The target was glycine cleavage system protein H from Lapidilactobacillus, or possibly one domain of it. Proteins of this family carry a lipoyl group between the enzymes that break down glycine. The site was a patch of beta strands and adjoining loops, where acidic side chains lay among hydrophobic ones.

Target sequence: MTEQTYFWQEKMANGQIKLGLNQSAREELGQVKYAELPQVDQKLAIGDTLLAVEAQKMVQDLPTPIAGRIVATHEALTTTPELLDTDDDQENWIAIVDQD

The binder was a nanobody of 123 residues, with this starting sequence: QVQLQESGGGLVQAGSSLRLACAATGSSVSYLVVGWYRQAPGKQRGMVAIIHRDGSTNYADSVKGRFTISRDNAKNTVYLQMNSLKPEDTATYYCHAVSRGGGGGRFGFDRYWGQGTQVTVSS

The predicted pose of the binder on its target:
């Protein structure tokens, strides 16, 4: 049985939520070859795509676990998607979401 | 628009080989991530093999060493060579292709499925 959770979540001091790729997702996906990010100011409902990845083991649109407005994205992922392969939250983060 | 047509399925005895073909139109297969998926009655559709734009491959554990995915750019076709077939390989096999999504307001990937080809392996 595999739980379909792809992201770690960190509540920031200002109440916004930072999301990044968790270890279970990295193991399931394998090496990331290409990634697409949502747009800043885009509003997401639960189930909308947070990250689209082309990876060694699969190509998948990964759904957001939380609803909210995208306030920032990790733009480096569009040119250096291998940052998602690391265990370092400073490198594998994807987006910051404002739920309100 | 990408269209995919599978062929090569059939009824075979255990231990036999089959080669499935997925012929693509509307894009070069070199621009696509192409995979084979299968679904047996009462089961969920599952990945069998995938070939990436750079030619690297990945396989489900149940078929490693027996199945080989390959790509022929001149024929715009992806193949699945299935050796040492077992009754548990019985399924409808689907070709699946993914292209990178474009502008025009769509985020994510474009996905295309073939109609499927039946493989039945008798003991």
């Amino acid at each position: 049985m595999t739980e379909q959770t792809y992201f770690w979540q960190e509540k920031m001091a200002n109440g916004q939520i930072k999301l990044g790729l968790n270890q279970s997702a990295r193991e399931e996906l394998g090496q990331v070859k290409y990634a697409e990010l949502p747009q800043v100011d885009q509003k997401l409902a639960i189930g909308d795509t947070l990250l689209a990845v082309e990876a060694q083991k699969m190509v998948q649109d990964l759904p957001t676990p939380i609803a909210g407005r995208i306030v920032a994205t990790h733009e480096a992922l569009t040119t250096t998607p291998e940052l998602l392969d690391t265990d370092d939250d400073q490198e594998n983060w994807i987006a910051i979401v404002d739920q309100d | 628009q990408v269209q995919l047509q599978e062929s090569g399925g059939g009824l075979v005895q255990a231990g036999s080989s089959l080669r499935l073909a997925c012929a693509a139109t509307g894009s070069s297969v070199s621009y696509l991530v192409v995979g084979w998926y299968r679904q047996a009655p009462g089961k969920q559709r599952g990945m069998v093999a995938i070939i990436h734009r750079d030619g690297s491959t990945n396989y489900a554990d149940s078929v490693k060493g027996r199945f080989t995915i390959s790509r022929d750019n001149a024929k715009n076709t992806v193949y699945l060579q299935m050796n040492s077939l077992k009754p548990e390989d019985t399924a409808t096999y689907y070709c699946h292709a993914v292209s990178r999504g474009g502008g025009g307001g769509r985020f994510g990937f474009d996905r295309y499925w073939g109609q499927g080809t039946q493989v039945t392996v008798s003991s």

All structures and outcomes here were computed by a predictive model, and real binding may differ. Residues are numbered sequentially along each chain, without an antibody numbering scheme.

At the start, the binder's CDR2 formed salt bridges from R53 to target E54 and from D54 to target K33, while its H52 hydrogen-bonded to the backbone of target A55 and Q56. Binder V33 in CDR1 rested against target E54 and V59, and the glycine-rich CDR3 covered much of the remaining site. Each round edited the best design so far, the incumbent, and was compared with it.

The first round was F107L+F109N, both in CDR3. Binder F107 had lain against target E36, L37, P38, T49, L50 and A52, and binder F109 against target Y34, A52, V53, E54 and V59. The pair ranked worse, and the starting design stayed. The model could no longer place the binder reliably. Removing both rings probably cost too much nonpolar contact, though neither edit could be blamed alone.

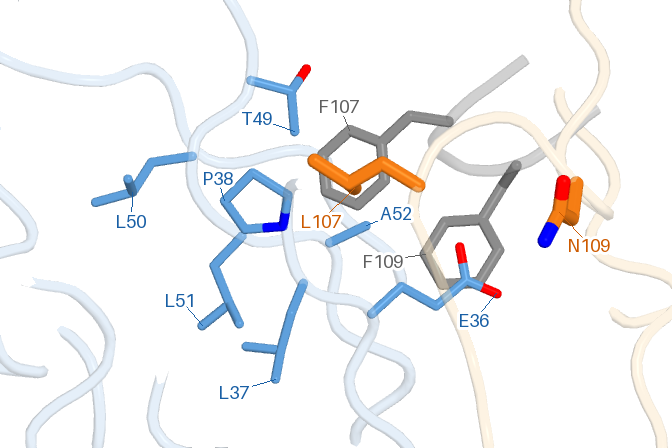
F107L+F109N near target E36, L37, P38, T49 and A52, with old side chains in gray, new ones in orange and target residues in blue. Here and below, any dashes link polar atoms that lie close in one sampled model; the text counts only contacts that most of the models share.

Round 2 made G101R in CDR3, where the glycine had only grazed target E36. The edit was predicted to improve binding and entered the incumbent. The arginine found no lasting partner, although neighboring binder R100 now leaned against target E54. The contacts explained little. Added positive charge may have suited the acidic target, or losing a glycine may have steadied the loop.

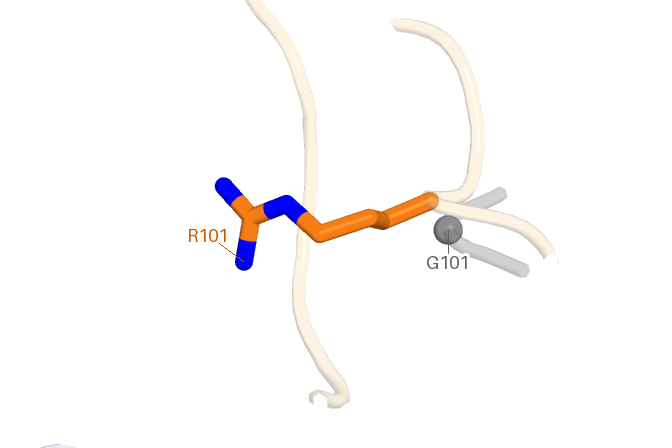
G101R, with no target residue near enough to be drawn.

In round 3, G108S added a side chain to a CDR3 glycine whose backbone had hydrogen-bonded to target E36. This was predicted to be severely damaging and was discarded. No dependable complex emerged. Glycine can adopt backbone angles and fit spaces that other residues cannot, and the loop plausibly needed one of those abilities here.

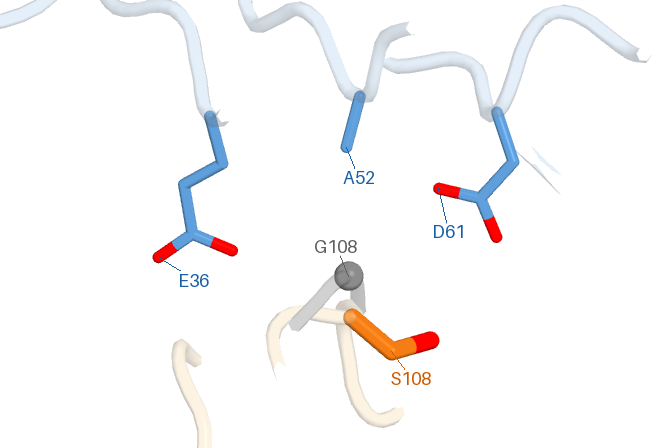
G108S with target E36, A52 and D61.

Round 4 tried G102R, at a CDR3 glycine with no consistent contact with the target. The design ranked better and became the incumbent. This arginine also stayed free of the target. Elsewhere, binder R111 gained a salt bridge to target D61, and binder R100 stopped leaning against target E54. As at position 101, any benefit from charge or loop shape was probably indirect.

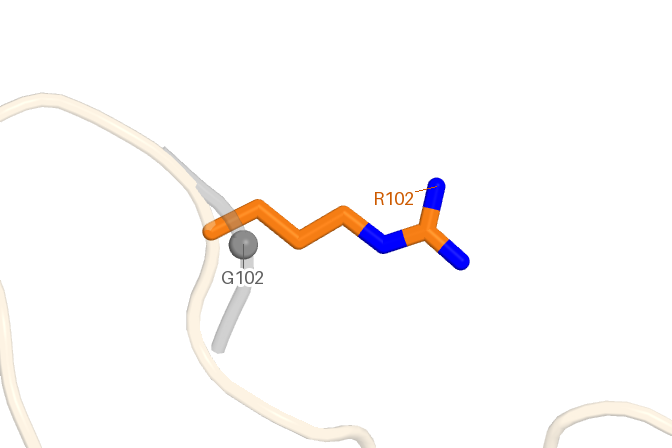
G102R, with no target residue within drawing range.

Round 5 was F107I. In the incumbent, the binder's ring had touched target E36, L37, P38, T49, L51 and A52. Isoleucine was predicted to be advantageous and was carried forward. It kept all of these neighbors but A52. Binder R106 gained a salt bridge to target D48 and a hydrogen bond to the backbone of target K43, and binder V33 settled against target E54. A compact, branched side chain seemed to fit this largely nonpolar patch and let the loop reseat. Binder G108 lost its hydrogen bond to target E36, which suggested that this bond alone had not been why glycine mattered there.

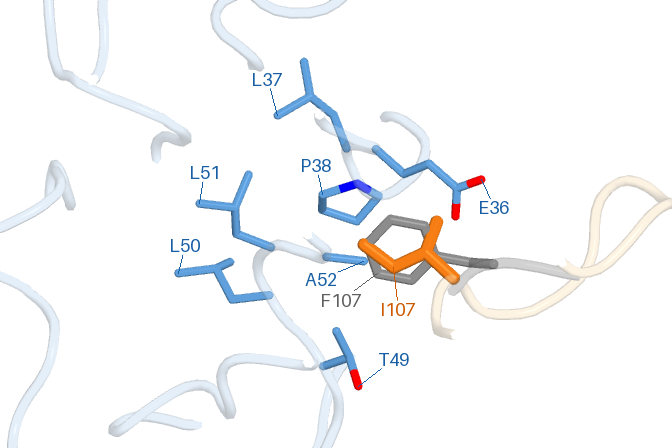
F107I among target E36, L37, P38, T49, L51 and A52.

Round 6 moved to CDR2 with R53N, replacing an arginine that had lain against target E54 and formed a salt bridge with it. The edit was predicted to impair binding, so R53 was kept. The shorter, neutral asparagine hardly reached the glutamate. Binder R111 also lost its salt bridge to target D61 and binder N58 left target Q56, although binder G108 regained its bond to target E36. The lost charge pair at position 53 was the likeliest cause.

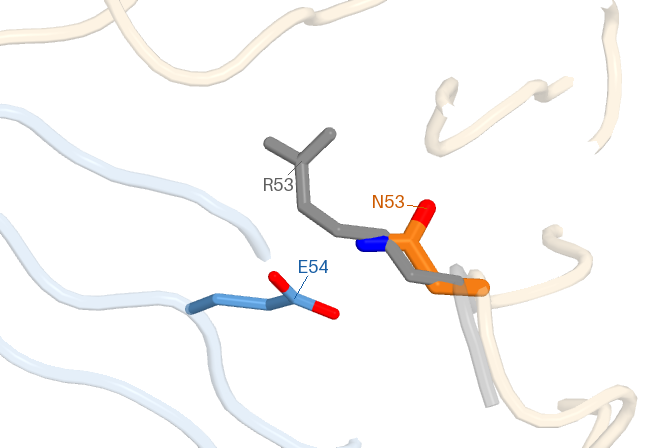
R53N beside target E54.

Round 7 combined R100F+I107W in CDR3. Binder R100 had touched target Y34 and formed a salt bridge with target E54, while binder I107 had sat against target E36, L37, P38, T49 and L51. This design ranked far worse and was dropped. Its placement on the target was too uncertain to read contacts from. Tryptophan may have been too large for its patch, or the new rings may have crowded the loop, but the edits could not be separated.

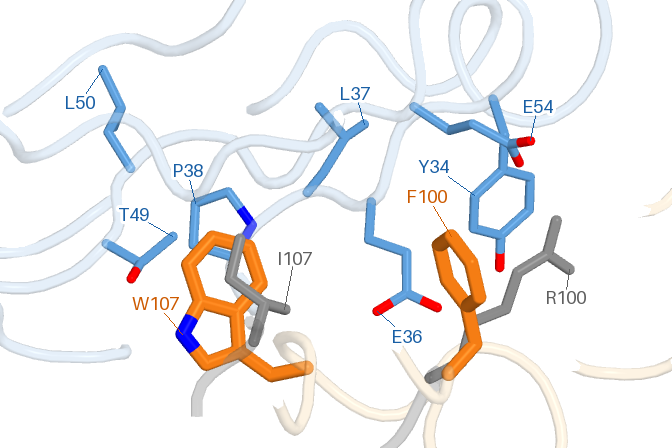
R100F+I107W with target Y34, E36, L37, P38, T49 and E54.

R106N followed in round 8. This CDR3 arginine had paired with target D48 and hydrogen-bonded to the backbone of target K43. The edit was predicted to be tolerated, ranking about level, and the incumbent kept R106. Asparagine gave up both interactions and hydrogen-bonded to target Q42 instead. This part of the site apparently accepted different polar contacts, so its salt bridge seemed less important than the one made by binder R53.

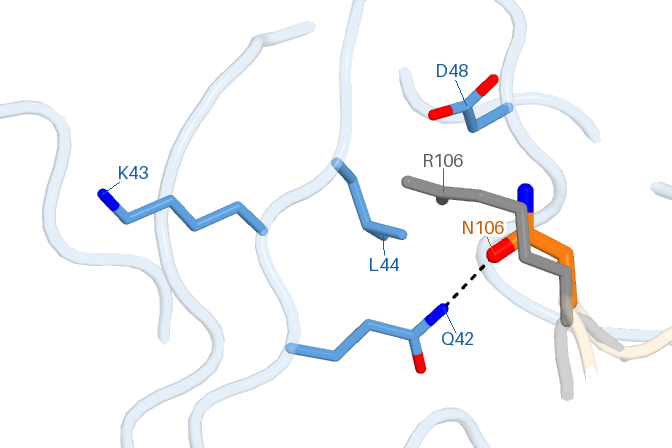
R106N near target Q42, K43, L44 and D48.

Round 9 made F109M. The binder's ring had covered target Y34, A52, V53, E54, V59 and Q60, and its backbone had hydrogen-bonded to target D61. Methionine ranked worse and was not adopted. It kept the backbone bond and all of those neighbors except Q60. With such similar contacts, the reason was unclear, though a flexible chain may have filled this broad surface less well than a flat ring.

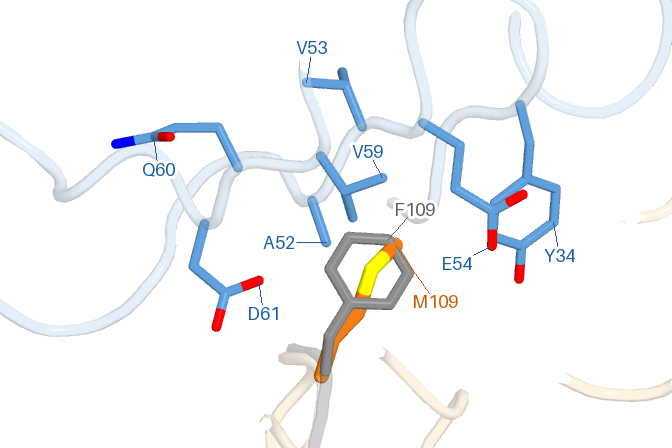
F109M against target Y34, A52, V53, E54, V59, Q60 and D61.

In round 10, I107Y replaced the isoleucine nestled against target E36, L37, P38, T49 and L51. The change was predicted to impair binding greatly, and I107 stayed. Tyrosine lost that packing and kept only a backbone hydrogen bond to target E36. Binder R106 let go of target K43 and D48, and binder F109 left target Q60, while binder N58 picked up target K57. Since phenylalanine had fitted here earlier, the extra length and polarity of the hydroxyl probably displaced the loop.

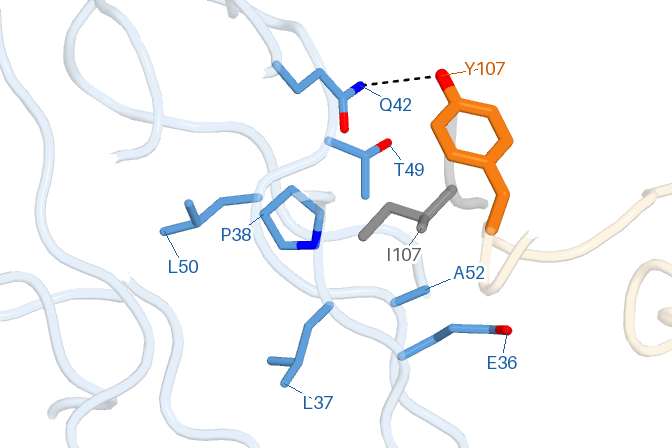
I107Y with target E36, L37, P38, Q42, T49 and A52.

Round 11 joined R100F+F109L. Binder R100 had contacted target Y34 and paired with target E54, and binder F109 had spanned target Y34, A52, V53, E54, V59 and Q60. Together the edits were predicted to be advantageous, and both entered the incumbent. Binder F100 now covered target Y34, E36, A52, V53, E54 and V59, much of the former territory of F109. Binder L109 lay against target V59, Q60 and D61 and kept the backbone bond to D61. In CDR2, H52 gained packing and a hydrogen bond with target E54, and R53 added a backbone hydrogen bond to it, while N58 left target Q56.

The ring had in effect moved from one loop position to another, with CDR2 taking over polar contact with the glutamate. Leucine plausibly made room for the new ring, which could help explain why R100F had fared differently alongside F109 and W107. Neither edit was tested alone, so the credit went to the pair.

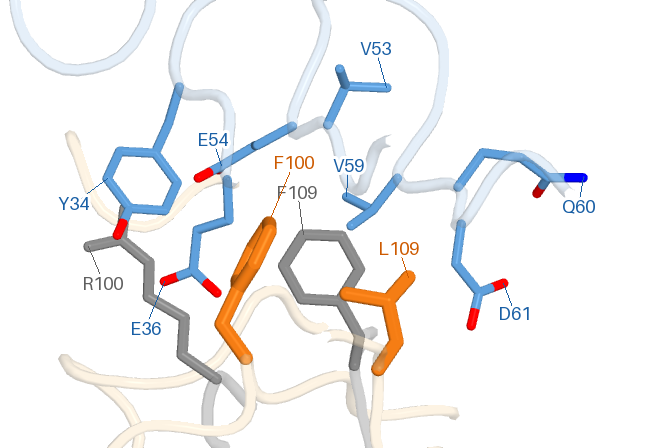
R100F+F109L with target Y34, E36, V53, E54, V59, Q60 and D61.

Round 12 shortened the leucine with L109V, where the binder had touched target V59, Q60 and D61. The ranking was essentially unchanged, and L109 remained. Valine kept its packing and backbone bond with target D61 but no longer reached V59 or Q60. With binder F100 covering the main hydrophobic surface, a smaller nonpolar residue appeared sufficient.

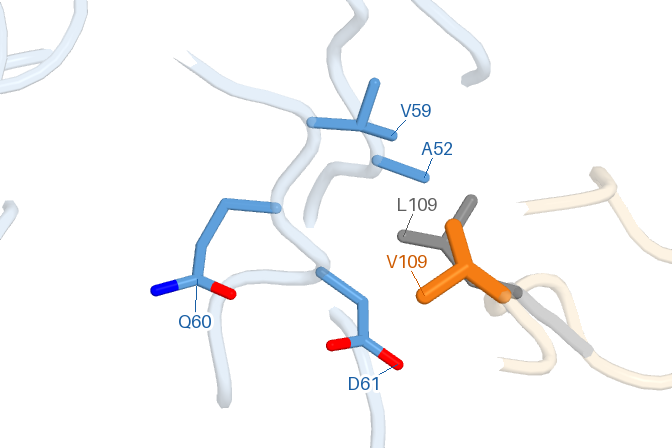
L109V beside target A52, V59, Q60 and D61.

Round 13 was R102K, at an arginine that had held no stable contact with the target. Lysine was predicted to be tolerated but offered no clear gain, so R102 stayed. It merely brushed target E36. This fitted a general effect of charge or loop shape, with no specific need for arginine.

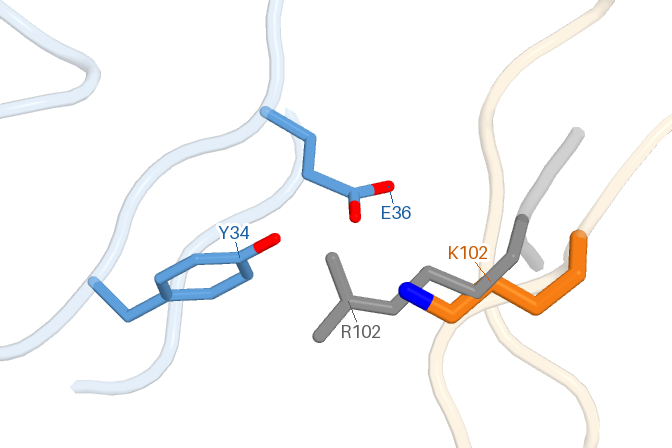
R102K near target Y34 and E36.

Round 14 paired G104S+L109S in CDR3. The backbone of binder G104 had hydrogen-bonded to target Q39, and binder L109 had rested against target V59, Q60 and D61. The combination was predicted to be damaging and was set aside. Binder S104 made only glancing contact with target Q39. Binder S109 kept the backbone bond to target D61 and added a side-chain bond, but the packing was gone, and binder R111 lost a hydrogen bond to target Q60. The new polar bond seemed poor compensation, although either serine could have contributed.

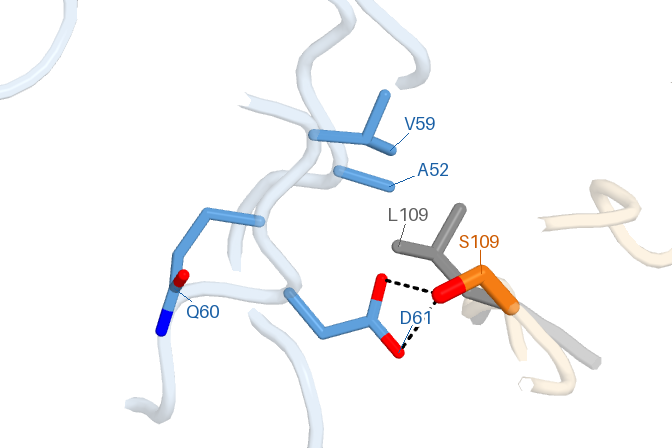
L109S with target A52, V59, Q60 and D61.

Round 15 tried I50F+L109N. Binder I50 in CDR2 had lightly touched target K57 and M58, and binder L109 again started against target V59, Q60 and D61. The result ranked far worse, leaving the incumbent in place. Binder F50 pressed against target K57, while N109, like serine, bonded to target D61 through both backbone and side chain but lost the packing. Binder F100 slipped away from target E36, and binder R111 lost its bond to target Q60. Polarity at 109, bulk at 50, or both may have disturbed the fit.

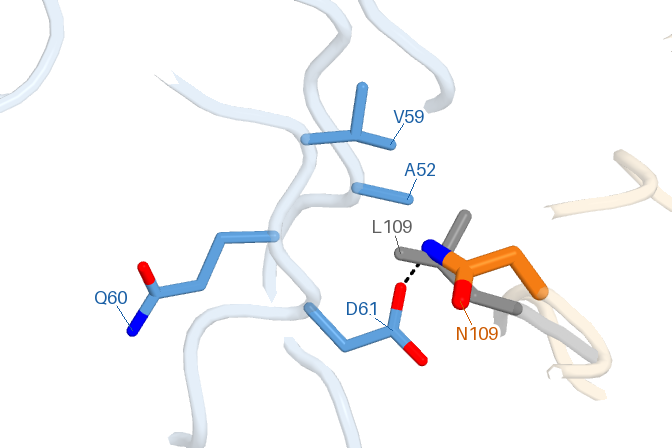
L109N with target A52, V59, Q60 and D61.

Round 16 made V98I at the base of CDR3, where the valine had touched target V59. The design ranked about the same, and V98 was retained. Isoleucine met the same target residue, so its extra carbon apparently found nothing more to bury.

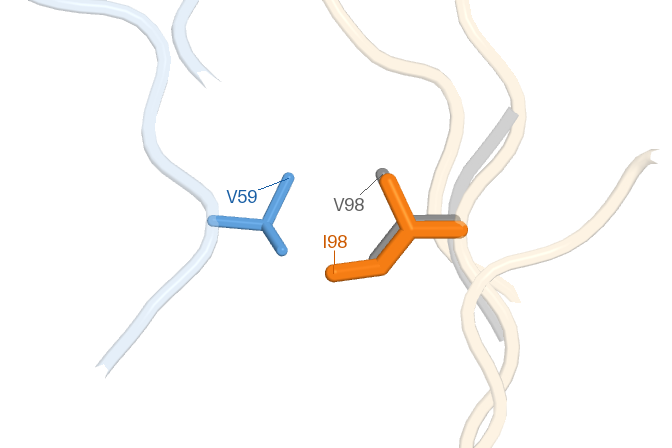
V98I next to target V59.

Round 17 was G104M, replacing the binder glycine whose backbone had bonded to target Q39. It was predicted to leave binding about unchanged and was not carried forward. Methionine lost the hydrogen bond and only skimmed Q39. That bond therefore looked dispensable, which pointed toward L109S as the main problem in round 14 without proving it.

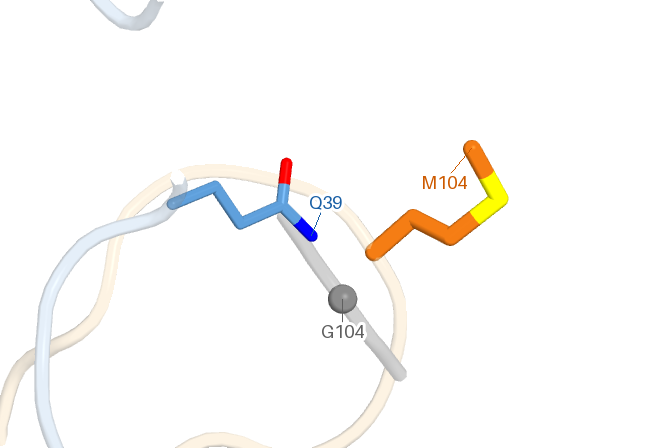
G104M next to target Q39.

The best design was the one from round 11, carrying R100F+G101R+G102R+F107I+F109L. It ranked far better than the start, and its interface was predicted with confidence.

Final sequence: QVQLQESGGGLVQAGSSLRLACAATGSSVSYLVVGWYRQAPGKQRGMVAIIHRDGSTNYADSVKGRFTISRDNAKNTVYLQMNSLKPEDTATYYCHAVSFRRGGGRIGLDRYWGQGTQVTVSS

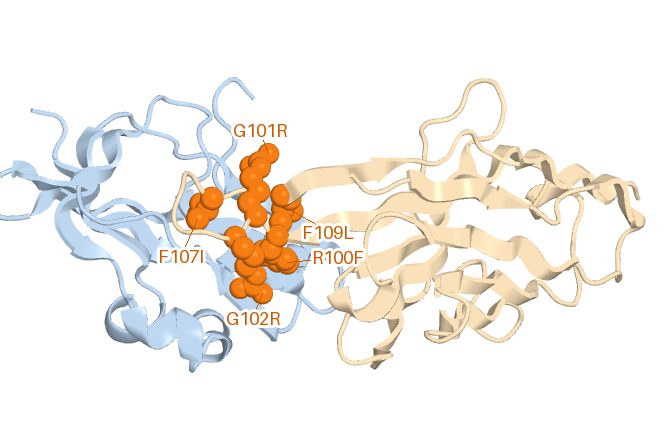
The final complex, with the target in pale blue, the binder in pale orange and the side chains that differ from the start as orange spheres.

For this target, the predictions favored a CDR3 that covered two neighboring patches with nonpolar side chains. The surface around target Y34, A52, V53 and V59 suited an aromatic ring, supplied in the best design by binder F100 together with leucine or valine at 109, whose backbone bonded to target D61. The patch around target L37, P38, T49 and L51 suited a compact isoleucine at binder 107. Target E54 favored binder R53, supported by H52, while binder D54 paired with target K33, a contact no edit tested. Arginine at binder 101 and arginine or lysine at 102 were favored without firm contacts, and binder positions 98, 104 and 106 accepted the single edits tried.

The predictions argued against replacing binder G108, removing the charge at 53, placing tyrosine at 107, or using methionine at 109 while that position supplied the ring. Tryptophan at 107, phenylalanine at 50 and polar residues at 109 were also disfavored, with less certainty because each appeared only alongside another edit.